# Antibody mutations against a Lactobacillales ABC transporter

The target was an ABC transporter from Lactobacillales, possibly a single domain of it.

Target sequence: MSEGVINAIDHLLEIINQYQIEDVNPQIKTLMNLKGFLDANGILDEREKLDVYKSLFPPHGGLSDIYYWDDDFETRKEVNDSIESALKIIANYLLDR

Starting antibody Fv, numbered sequentially along each chain: VH: EVQLVQSGAEVKKPGSSVKVSCKASGGRFRHYAISWVRQAPGQGLEWMGGIVLYNDKTNYAQKFQGRVTITADESTSTAYMELSSLRSEDTAVYYCARGSPLFPDSIDSWGQGTLVTVSS VL: NFMLTQPHSVSESPGKTVTISCTRSSGSIDDYWDYWYQQRPGSAPTTVIYRDSDRPSGVPDRFSGSIDSSSNSASLTISGLKTEDEADYYCQSSETETDIIVFGGGTKLTVL

The predicted pose of the binder on its target:
């Protein structure tokens, strides 16, 4: 359901802001536009989903390259696990998995 | 494939208004963002404004704020651009252009253009 | 407000490679997507690059787009130039918070 992906987008945006993740500003805009469209009960077809996926997860850069460094292992693991969980939900929605 | 078909050429007097239409073929009008771009003779492309159709959110270039109004009619799958208080420097070809609500700054197809001539 | 600056004209021989630059006056080029349009005389523009480097269906792979953070610019590269590539080329970008769209001034490509 789109509610699950909307929650994942919100969580990811919170992490990006809280930990000042860089080099993803175009992806942030795409995530906000996707959320707005889904909040308005918009429905993406398969081609539209793939187009959004390519913008968020390009071959180089984008959301796939996010990694948070912290000297504290527990913090590093917790933050990166949260990022990975949110990215998986978003990617699975866009790839119809 | 989606095609954008615009209304025909117009000749207008200074001080009047013009309203150009842009009909989108296809069944997914709400899934469009429509931009209006003009090109004066021998000049470059100039963005005037746009509309995101699922929420009717409009945005206008500062140069045209107060003179341009962009609207849409889902029942006819048609977007409109109205430019008021016309001057001779508004003589141009006016294009409508389609993108998506997810990438409203993108353009993936263009209308054929509408020549508007402003002369006394 | 920002501006996109392109060279007024470029020329190159058939079979060669040309690069058209597009420099953004404010804001980082990395924070926005860039688009490229081709316009042949008497015709409406067509999109040749969207979101920095993606090609629409039907656009030959000899057209490529890139960005360069150090010069704050985007570039359109056309390899294996053909006489049919002779056209005006426009870059375009936006301002995220305002959704304002700006076109570059255009570059006339001549294929000698």
């Amino acid at each position: 359901m789109s509610e699950g992906v909307i929650n994942a987008i919100d969580h990811l945006l919170e992490i990006i802001n809280q930990y000042q993740i860089e080099d993803v500003n175009p992806q942030i805009k795409t995530l906000m536009n996707l959320k707005g469209f889904l909040d308005a009960n918009g429905i993406l077809d398969e081609r539209e989903k793939l187009d959004v996926y390519k913008s968020l997860f390009p071959p180089h850069g984008g959301l796939s390259d996010i990694y948070y460094w912290d000297d504290d292992f527990e913090t590093r693991k917790e933050v990166n696990d949260s990022i990975e969980s949110a990215l998986k939900i978003i990617a699975n929605y866009l790839l119809d998995r | 494939e989606v095609q954008l078909v615009q209304s025909g050429a117009e000749v207008k007097k200074p001080g009047s208004s013009v309203k150009v239409s842009c009909k989108a073929s296809g069944g997914r009008f709400r899934h469009y963002a429509i931009s209006w771009v003009r090109q004066a003779p021998g000049q470059g492309l100039e963005w005037m404004g746009g509309i995101v159709l699922y929420n009717d959110k409009t945005n206008y270039a500062q140069k045209f704020q107060g003179r341009v109004t962009i609207t849409a009619d889902e029942s006819t799958s048609t977007a409109y651009m109205e430019l008021s208080s016309l001057r001779s420097e508004d003589t141009a070809v006016y294009y409508c252009a389609r993108g998506s609500p997810l990438f409203p700054d993108s353009i993936d197809s263009w209308g054929q253009g509408t020549l508007v001539t402003v002369s006394s | 407000n920002f501006m996109l600056t392109q060279p007024h004209s470029v020329s190159e021989s058939p079979g060669k490679t040309v690069t058209i630059s597009c420099t953004r006056s404010s804001g980082s080029i990395d924070d926005y997507w860039d688009y490229w349009y081709q316009q042949r005389p008497g015709s409406a523009p067509t999109t040749v690059i969207y979101r920095d480097s993606d090609r629409p269906s039907g656009v030959p792979d000899r057209f490529s787009g890139s960005i360069d953070s150090s010069s704050n610019s985007a570039s359109l590269t056309i390899s294996g130039l053909k006489t049919e590539d002779e056209a005006d080329y426009y870059c375009q970008s936006s301002e995220t918070e305002t959704d304002i769209i700006v076109f570059g001034g255009g570059t006339k490509l001549t294929v000698l």

All structures and changes in binding were computed predictions, and none was checked by experiment.

## The heavy CDR2 edge and the light-chain loops

Round 1 combined heavy Y54N, light D31S and light T96I, and was predicted to destabilize the complex. Heavy Tyr54 had rested against target Gly36, Phe37 and Ala40, whereas asparagine packed only against Phe37 and hydrogen-bonded to the target backbone. Light Ser31 lost the aspartate's hydrogen bond to target Asn25, although light Ile96 gained packing there. The salt bridge from light Arg51 to target Asp51 also disappeared. No single mutation could be blamed, and the starting design remained the parent.

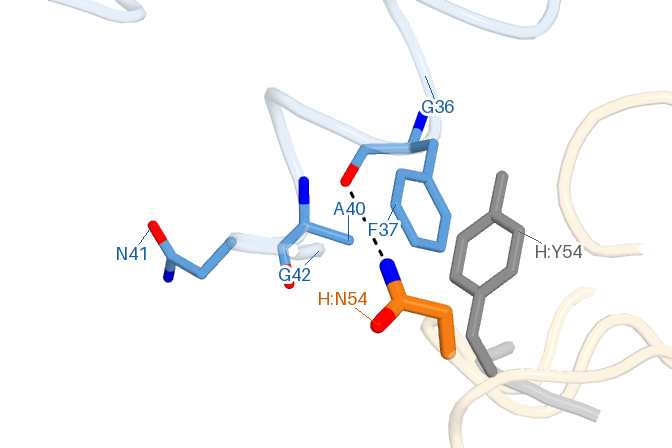
Heavy Y54N, with the old side chain gray and the new one orange, beside target Gly36, Phe37 and Ala40 in blue. Here and below, any dashes link polar atoms that lie close in one sampled model; some don't hold up in repeat predictions, and the text doesn't count them.

In round 2, heavy Y54S, light D30F and light R51Y were predicted to be severely damaging. The antibody could not be placed reliably on the target, so its new contacts were unknown. Removing both the heavy Tyr54 ring and the light Arg51 charge that paired with target Asp51 plausibly contributed.

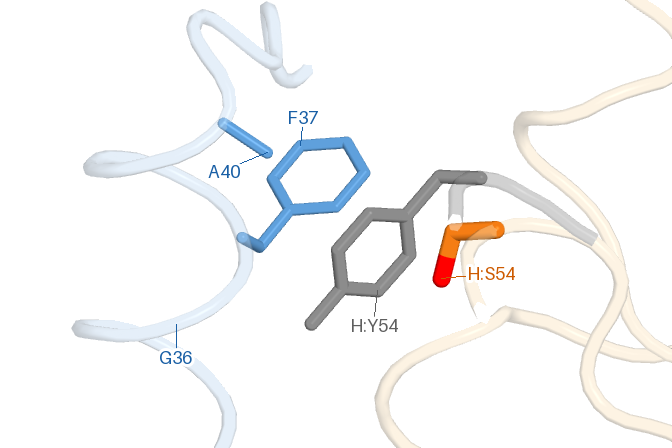
The site of heavy Y54S, with target Gly36, Phe37 and Ala40.

Round 3 paired heavy Y54G with light T96D and was predicted to destabilize the complex greatly. Again no dependable binding arrangement emerged. Glycine offered no side chain to cover target Phe37 and may have loosened the loop, but its effect could not be separated from replacing light Thr96, which had contacted target Lys29.

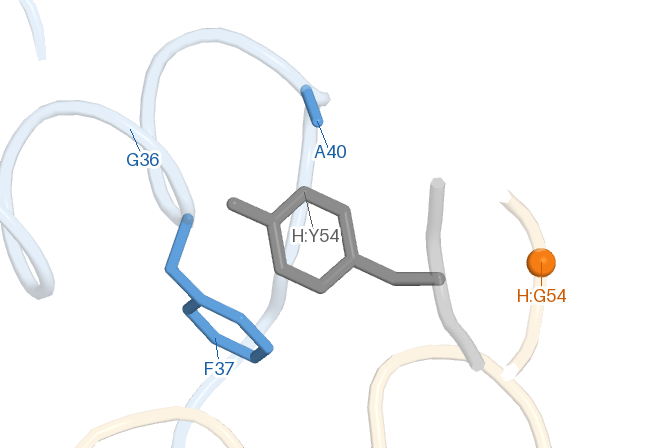
The site of heavy Y54G, near target Gly36, Phe37 and Ala40.

Light D54F, alone in round 4, was predicted to stabilize the complex. The aspartate had made no lasting target contact, while phenylalanine lay against target Lys54, and light Arg51 gained a hydrogen bond to target Ser55. Lysine carries a long hydrocarbon stem beneath its charge, which probably gave the ring a suitable surface. This design became the parent.

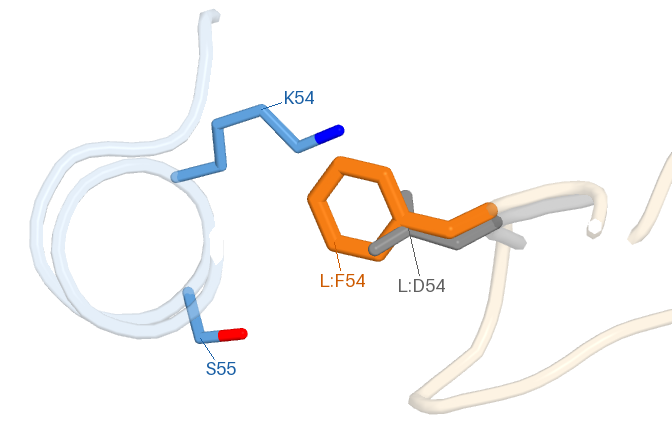
Light D54F beside target Lys54 and Ser55.

## Around target Phe37 and Glu48

Round 5 introduced heavy H31Y and light D30G, a pair predicted to be advantageous. Heavy His31 had touched target Phe37 and hydrogen-bonded to Glu48 and the Ile43 backbone. Tyrosine gave up those bonds and packed against target Phe37 and Gly42. Light residue 30 only grazed target Pro26 before and after, while light Tyr50 gained a hydrogen bond to target Lys54. Both mutations were carried forward, their separate contributions unresolved.

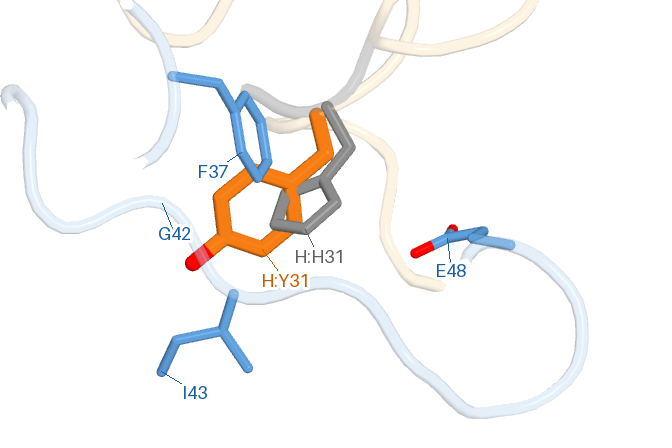
Heavy H31Y among target Phe37, Gly42, Ile43 and Glu48.

In round 6, heavy P101A, heavy I107M and light Y32S were together predicted to stabilize the complex. Heavy Ala101 touched target Phe37 as proline had, heavy residue 107 still lacked a steady contact, and light residue 32 still only brushed target Pro26. The gains lay nearby: heavy Tyr31 reached target Leu44 and Glu48, and heavy Tyr54 regained target Gly36, though light Thr96 lost its packing against target Lys29. The small alanine may have let neighboring loops settle closer. All three mutations entered the parent.

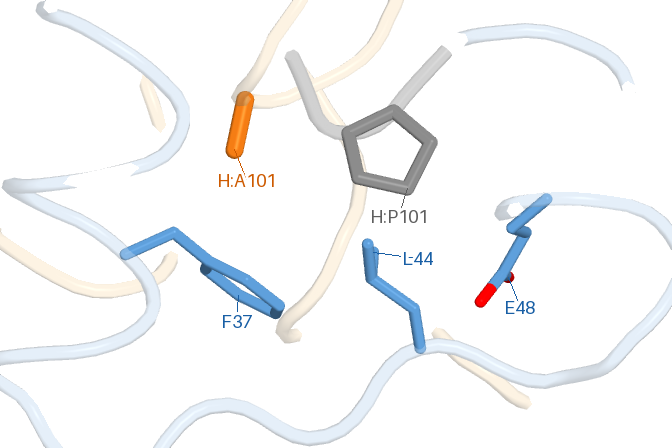
Heavy P101A with target Phe37, Leu44 and Glu48.

Heavy Y31N, in round 7, was predicted to be tolerated, with no net change. Asparagine kept the contact with target Phe37 and exchanged the ring's other packing for hydrogen bonds to Glu48 and the Ile43 backbone. Heavy Arg28 gained packing against target Ile43 but lost its salt bridges to Asp45 and Glu48. Gains and losses apparently balanced, and the parent kept tyrosine.

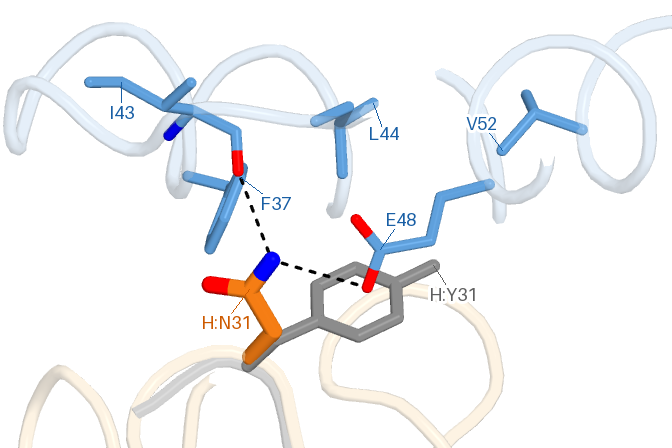
Heavy Y31N near target Phe37, Ile43, Leu44 and Glu48.

Round 8 tried heavy Y31S, which was also predicted to be neutral. Serine touched only target Phe37, suggesting that the tyrosine's additional reach to Leu44 and Glu48 was worth little. The parent was unchanged.

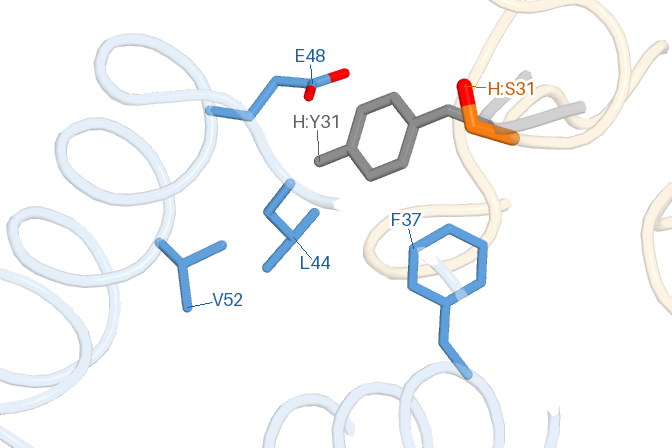
Heavy Y31S with target Phe37, Leu44 and Glu48.

## Along the target helix from Asn25 to Ala40

Round 9 combined heavy Y54N with heavy L102I and was predicted to leave stability about the same. Heavy Leu102 had sat among target Leu34, Phe37, Leu44 and Val52, with a backbone hydrogen bond to Asn33. Isoleucine, similarly sized and hydrophobic, preserved these contacts. Heavy Asn54 scarcely reached the target, so the tyrosine ring seemed dispensable in this combination. Neither mutation was kept.

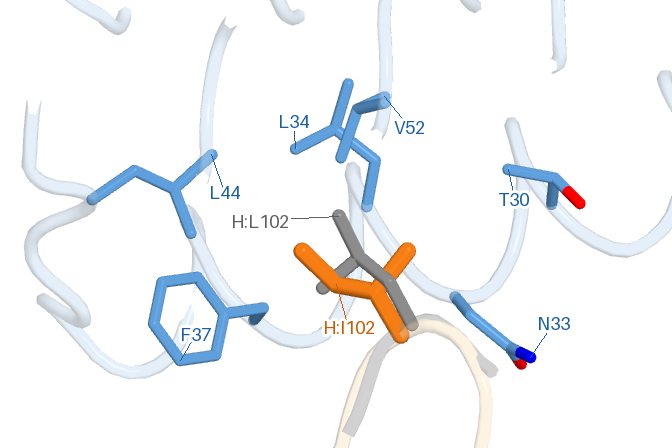
Heavy L102I among target Asn33, Leu34, Phe37, Leu44 and Val52.

In round 10, light T96E was predicted to be tolerated without benefit. Glutamate added packing against target Asn25 and retained the backbone hydrogen bond to Lys29, a bond that needs no particular side chain. Its charge formed no new salt bridge, and threonine stayed.

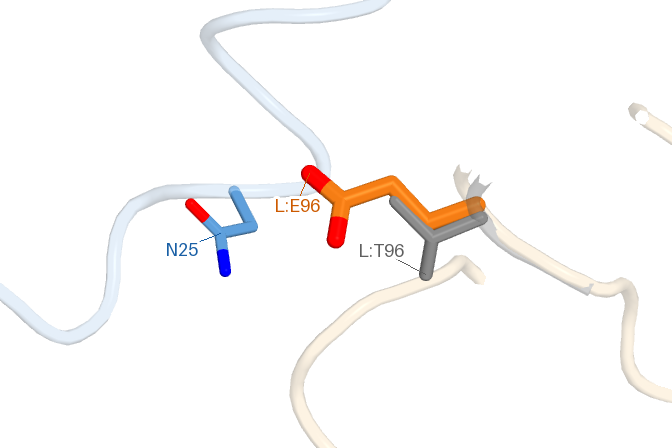
Light T96E beside target Asn25.

Heavy Y54W, in round 11, was predicted to destabilize the complex. Tryptophan covered target Gly36, Phe37 and Ala40 just as tyrosine had, while light Tyr50 lost its packing against target Lys54. The local contacts did not explain the result, though the larger ring may have shifted the antibody.

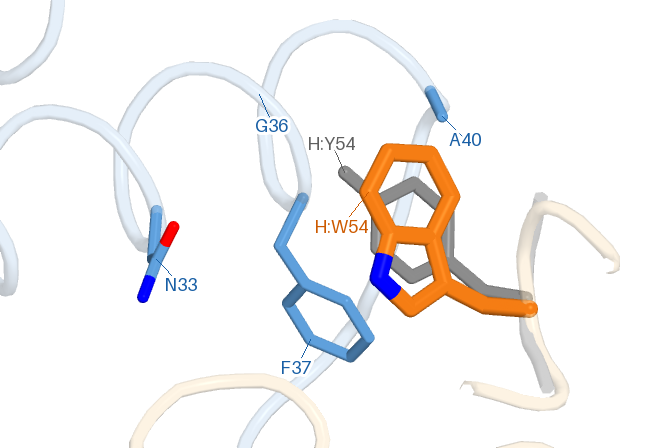
Heavy Y54W with target Asn33, Gly36, Phe37 and Ala40.

## Heavy CDR3 and the surrounding loops

Round 12 made heavy F103S, which was predicted to be damaging. Phenylalanine had packed against target Thr30, Val52 and Ser55, and serine held none of them. Light Trp33 also lost its hydrogen bond to target Thr30, and light Tyr50 its contacts with target Lys54. The ring therefore seemed both to fill space and to support the neighboring light-chain contacts.

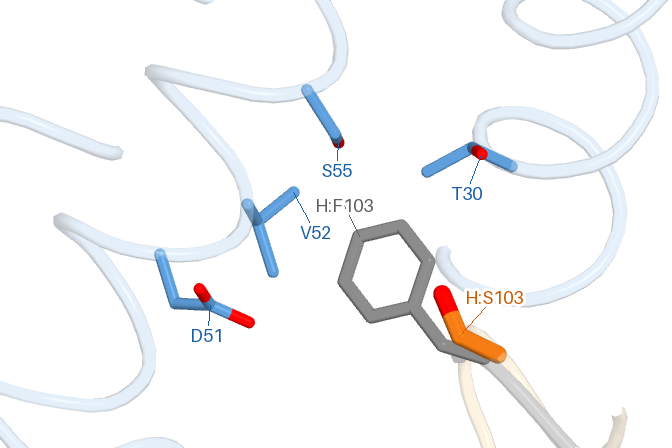
Heavy F103S near target Thr30, Asp51, Val52 and Ser55.

In round 13, heavy L102N and heavy F103L were predicted to destabilize the complex. Heavy Asn102 added a hydrogen bond to the backbone of target Leu34 but no longer reached Leu44. Heavy Leu103 touched target Asp51 and Val52, leaving Thr30 and Ser55, and light Trp33 again lost its hydrogen bond. Burying a polar amide among hydrophobic residues, removing the ring, or both could have been responsible.

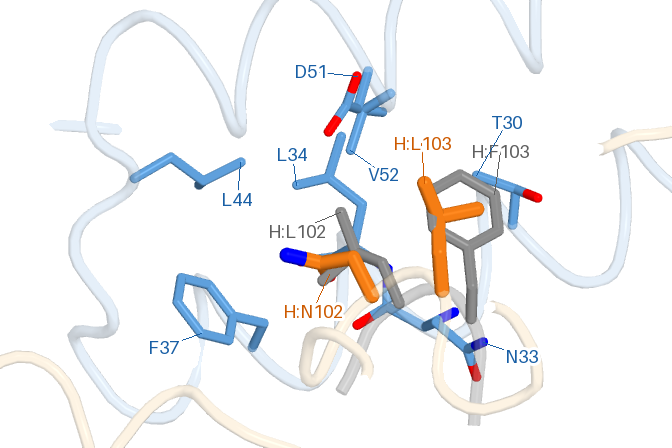
Heavy L102N and F103L among target Thr30, Leu34, Phe37, Leu44, Asp51 and Val52.

Light S32Y, a reversal made in round 14, was predicted to make no appreciable difference. Either residue only skimmed target Pro26, although light Thr96 recovered its packing against target Lys29. This suggested that the gain in round 6 came from one or both heavy-chain mutations. The parent kept serine.

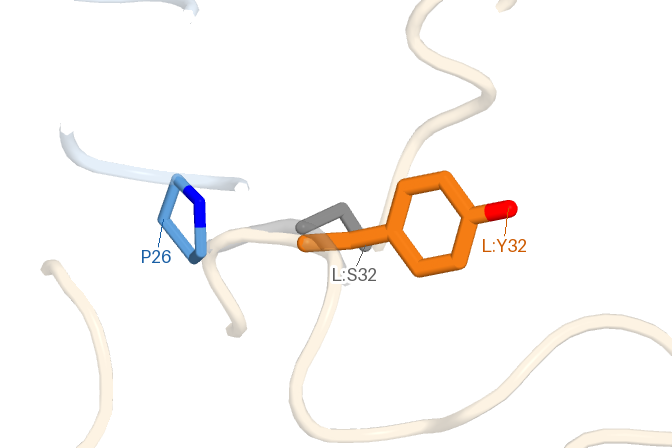
Light S32Y beside target Pro26.

Round 15 tested heavy A101T alone, and it was predicted to be damaging. Threonine still touched target Phe37, but heavy Tyr31 lost target Leu44 and Glu48, and heavy Tyr54 lost target Gly36, exactly the contacts gained in round 6. Since other variants had shed these without predicted cost, their loss was probably a symptom of crowding by the branched side chain.

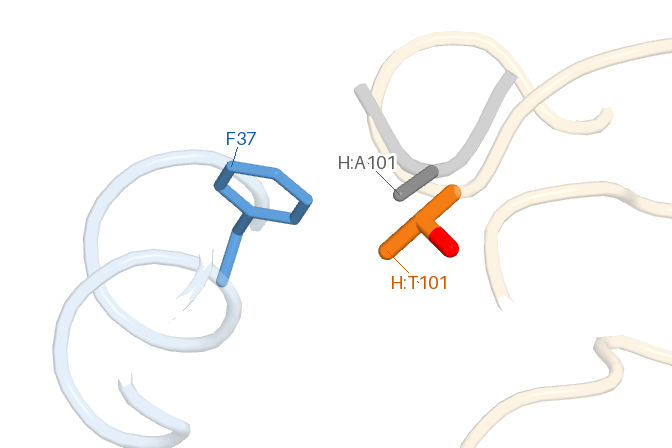
Heavy A101T against target Phe37.

Heavy A101L and heavy L102F, in round 16, were predicted to destabilize the complex strongly. Heavy Leu101 reached target Glu48 as well as Phe37, heavy Phe102 kept the leucine's packing partners, and light Phe54 gained target Pro58 and Pro59. However, the backbone hydrogen bond to target Asn33 vanished, along with the same neighboring contacts as in round 15. The added bulk likely wedged the loop out of position.

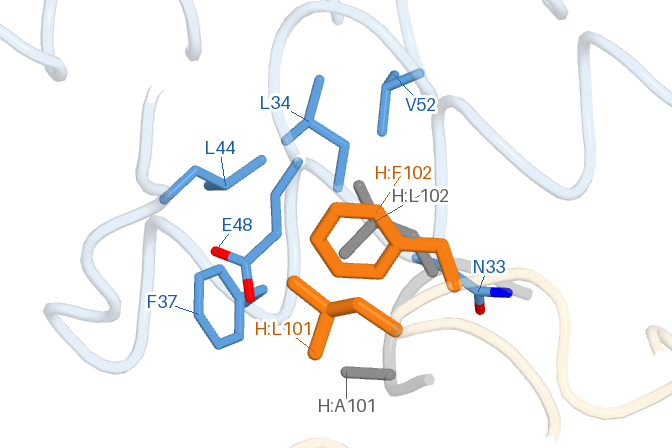
Heavy A101L and L102F among target Asn33, Leu34, Phe37, Leu44, Glu48 and Val52.

Round 17 joined heavy Y31N to light W33F and was predicted to be tolerated, without improvement. Heavy Asn31 again hydrogen-bonded to target Ile43 and Glu48 as heavy Arg28 lost its salt bridges, and heavy Ala101 slipped off target Phe37. Light Phe33 kept target Pro26 but lost Ser55 and, lacking the indole nitrogen, the hydrogen bond to Thr30. That bond thus appeared nonessential. The parent stood.

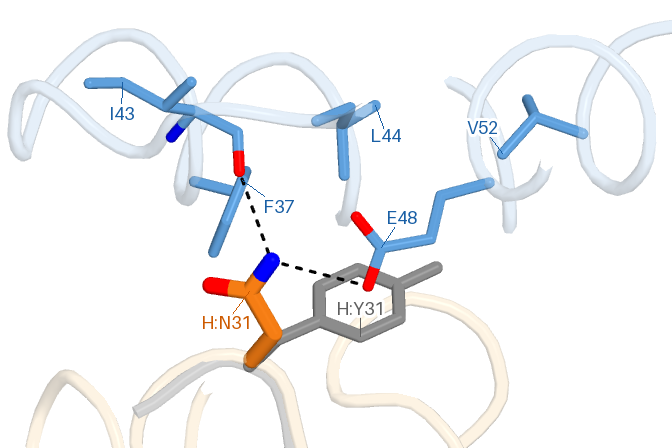
Heavy Y31N with target Phe37, Ile43, Leu44 and Glu48.

In round 18, heavy Y54H and heavy A101H were predicted to be highly damaging. Heavy His54 kept none of the tyrosine's steady contacts. Heavy His101 touched target Phe37, but heavy Leu102 no longer did, and heavy Tyr31 lost target Leu44 and Glu48. This fitted crowding at heavy position 101, although the two mutations were not separated.

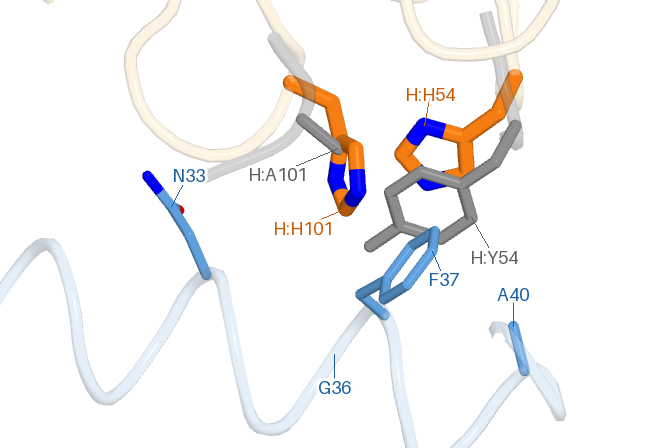
Heavy Y54H and A101H near target Asn33, Gly36, Phe37 and Ala40.

## The whole interface

The best design was the parent established in round 6, predicted to form a far more stable complex than the starting antibody. It carried heavy H31Y, P101A and I107M, and light D30G, Y32S and D54F.

Final sequence: VH: EVQLVQSGAEVKKPGSSVKVSCKASGGRFRYYAISWVRQAPGQGLEWMGGIVLYNDKTNYAQKFQGRVTITADESTSTAYMELSSLRSEDTAVYYCARGSALFPDSMDSWGQGTLVTVSS VL: NFMLTQPHSVSESPGKTVTISCTRSSGSIGDSWDYWYQQRPGSAPTTVIYRDSFRPSGVPDRFSGSIDSSSNSASLTISGLKTEDEADYYCQSSETETDIIVFGGGTKLTVL

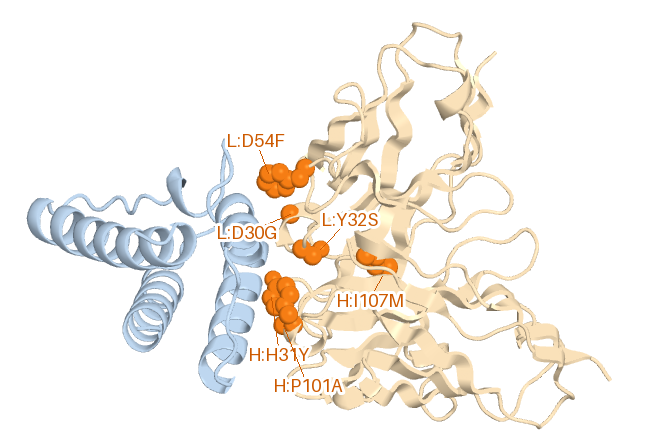
The final complex, with the target pale blue, the antibody pale orange and the mutated side chains as orange spheres.

The predictions favored a closely fitted heavy CDR3: a small alanine at 101 against target Phe37, leucine or isoleucine at 102 in the patch formed by target Leu34, Phe37, Leu44 and Val52, and phenylalanine at 103 over target Thr30, Val52 and Ser55. They also favored light Phe54 against target Lys54, the only gain traced to a single mutation.

Around this core, heavy Arg28 paired with target Asp45 and Glu48, light Arg51 with target Asp51, and light Asp99 with target Lys29, though none was tested alone. Heavy position 31 accepted tyrosine, asparagine or serine, and light positions 32, 33 and 96 also allowed some change. At heavy 54, tyrosine was preferred to tryptophan. Above all, the predictions disfavored extra bulk at heavy 101, loss of the ring at heavy 103, and the combinations that put a polar or larger residue at heavy 102.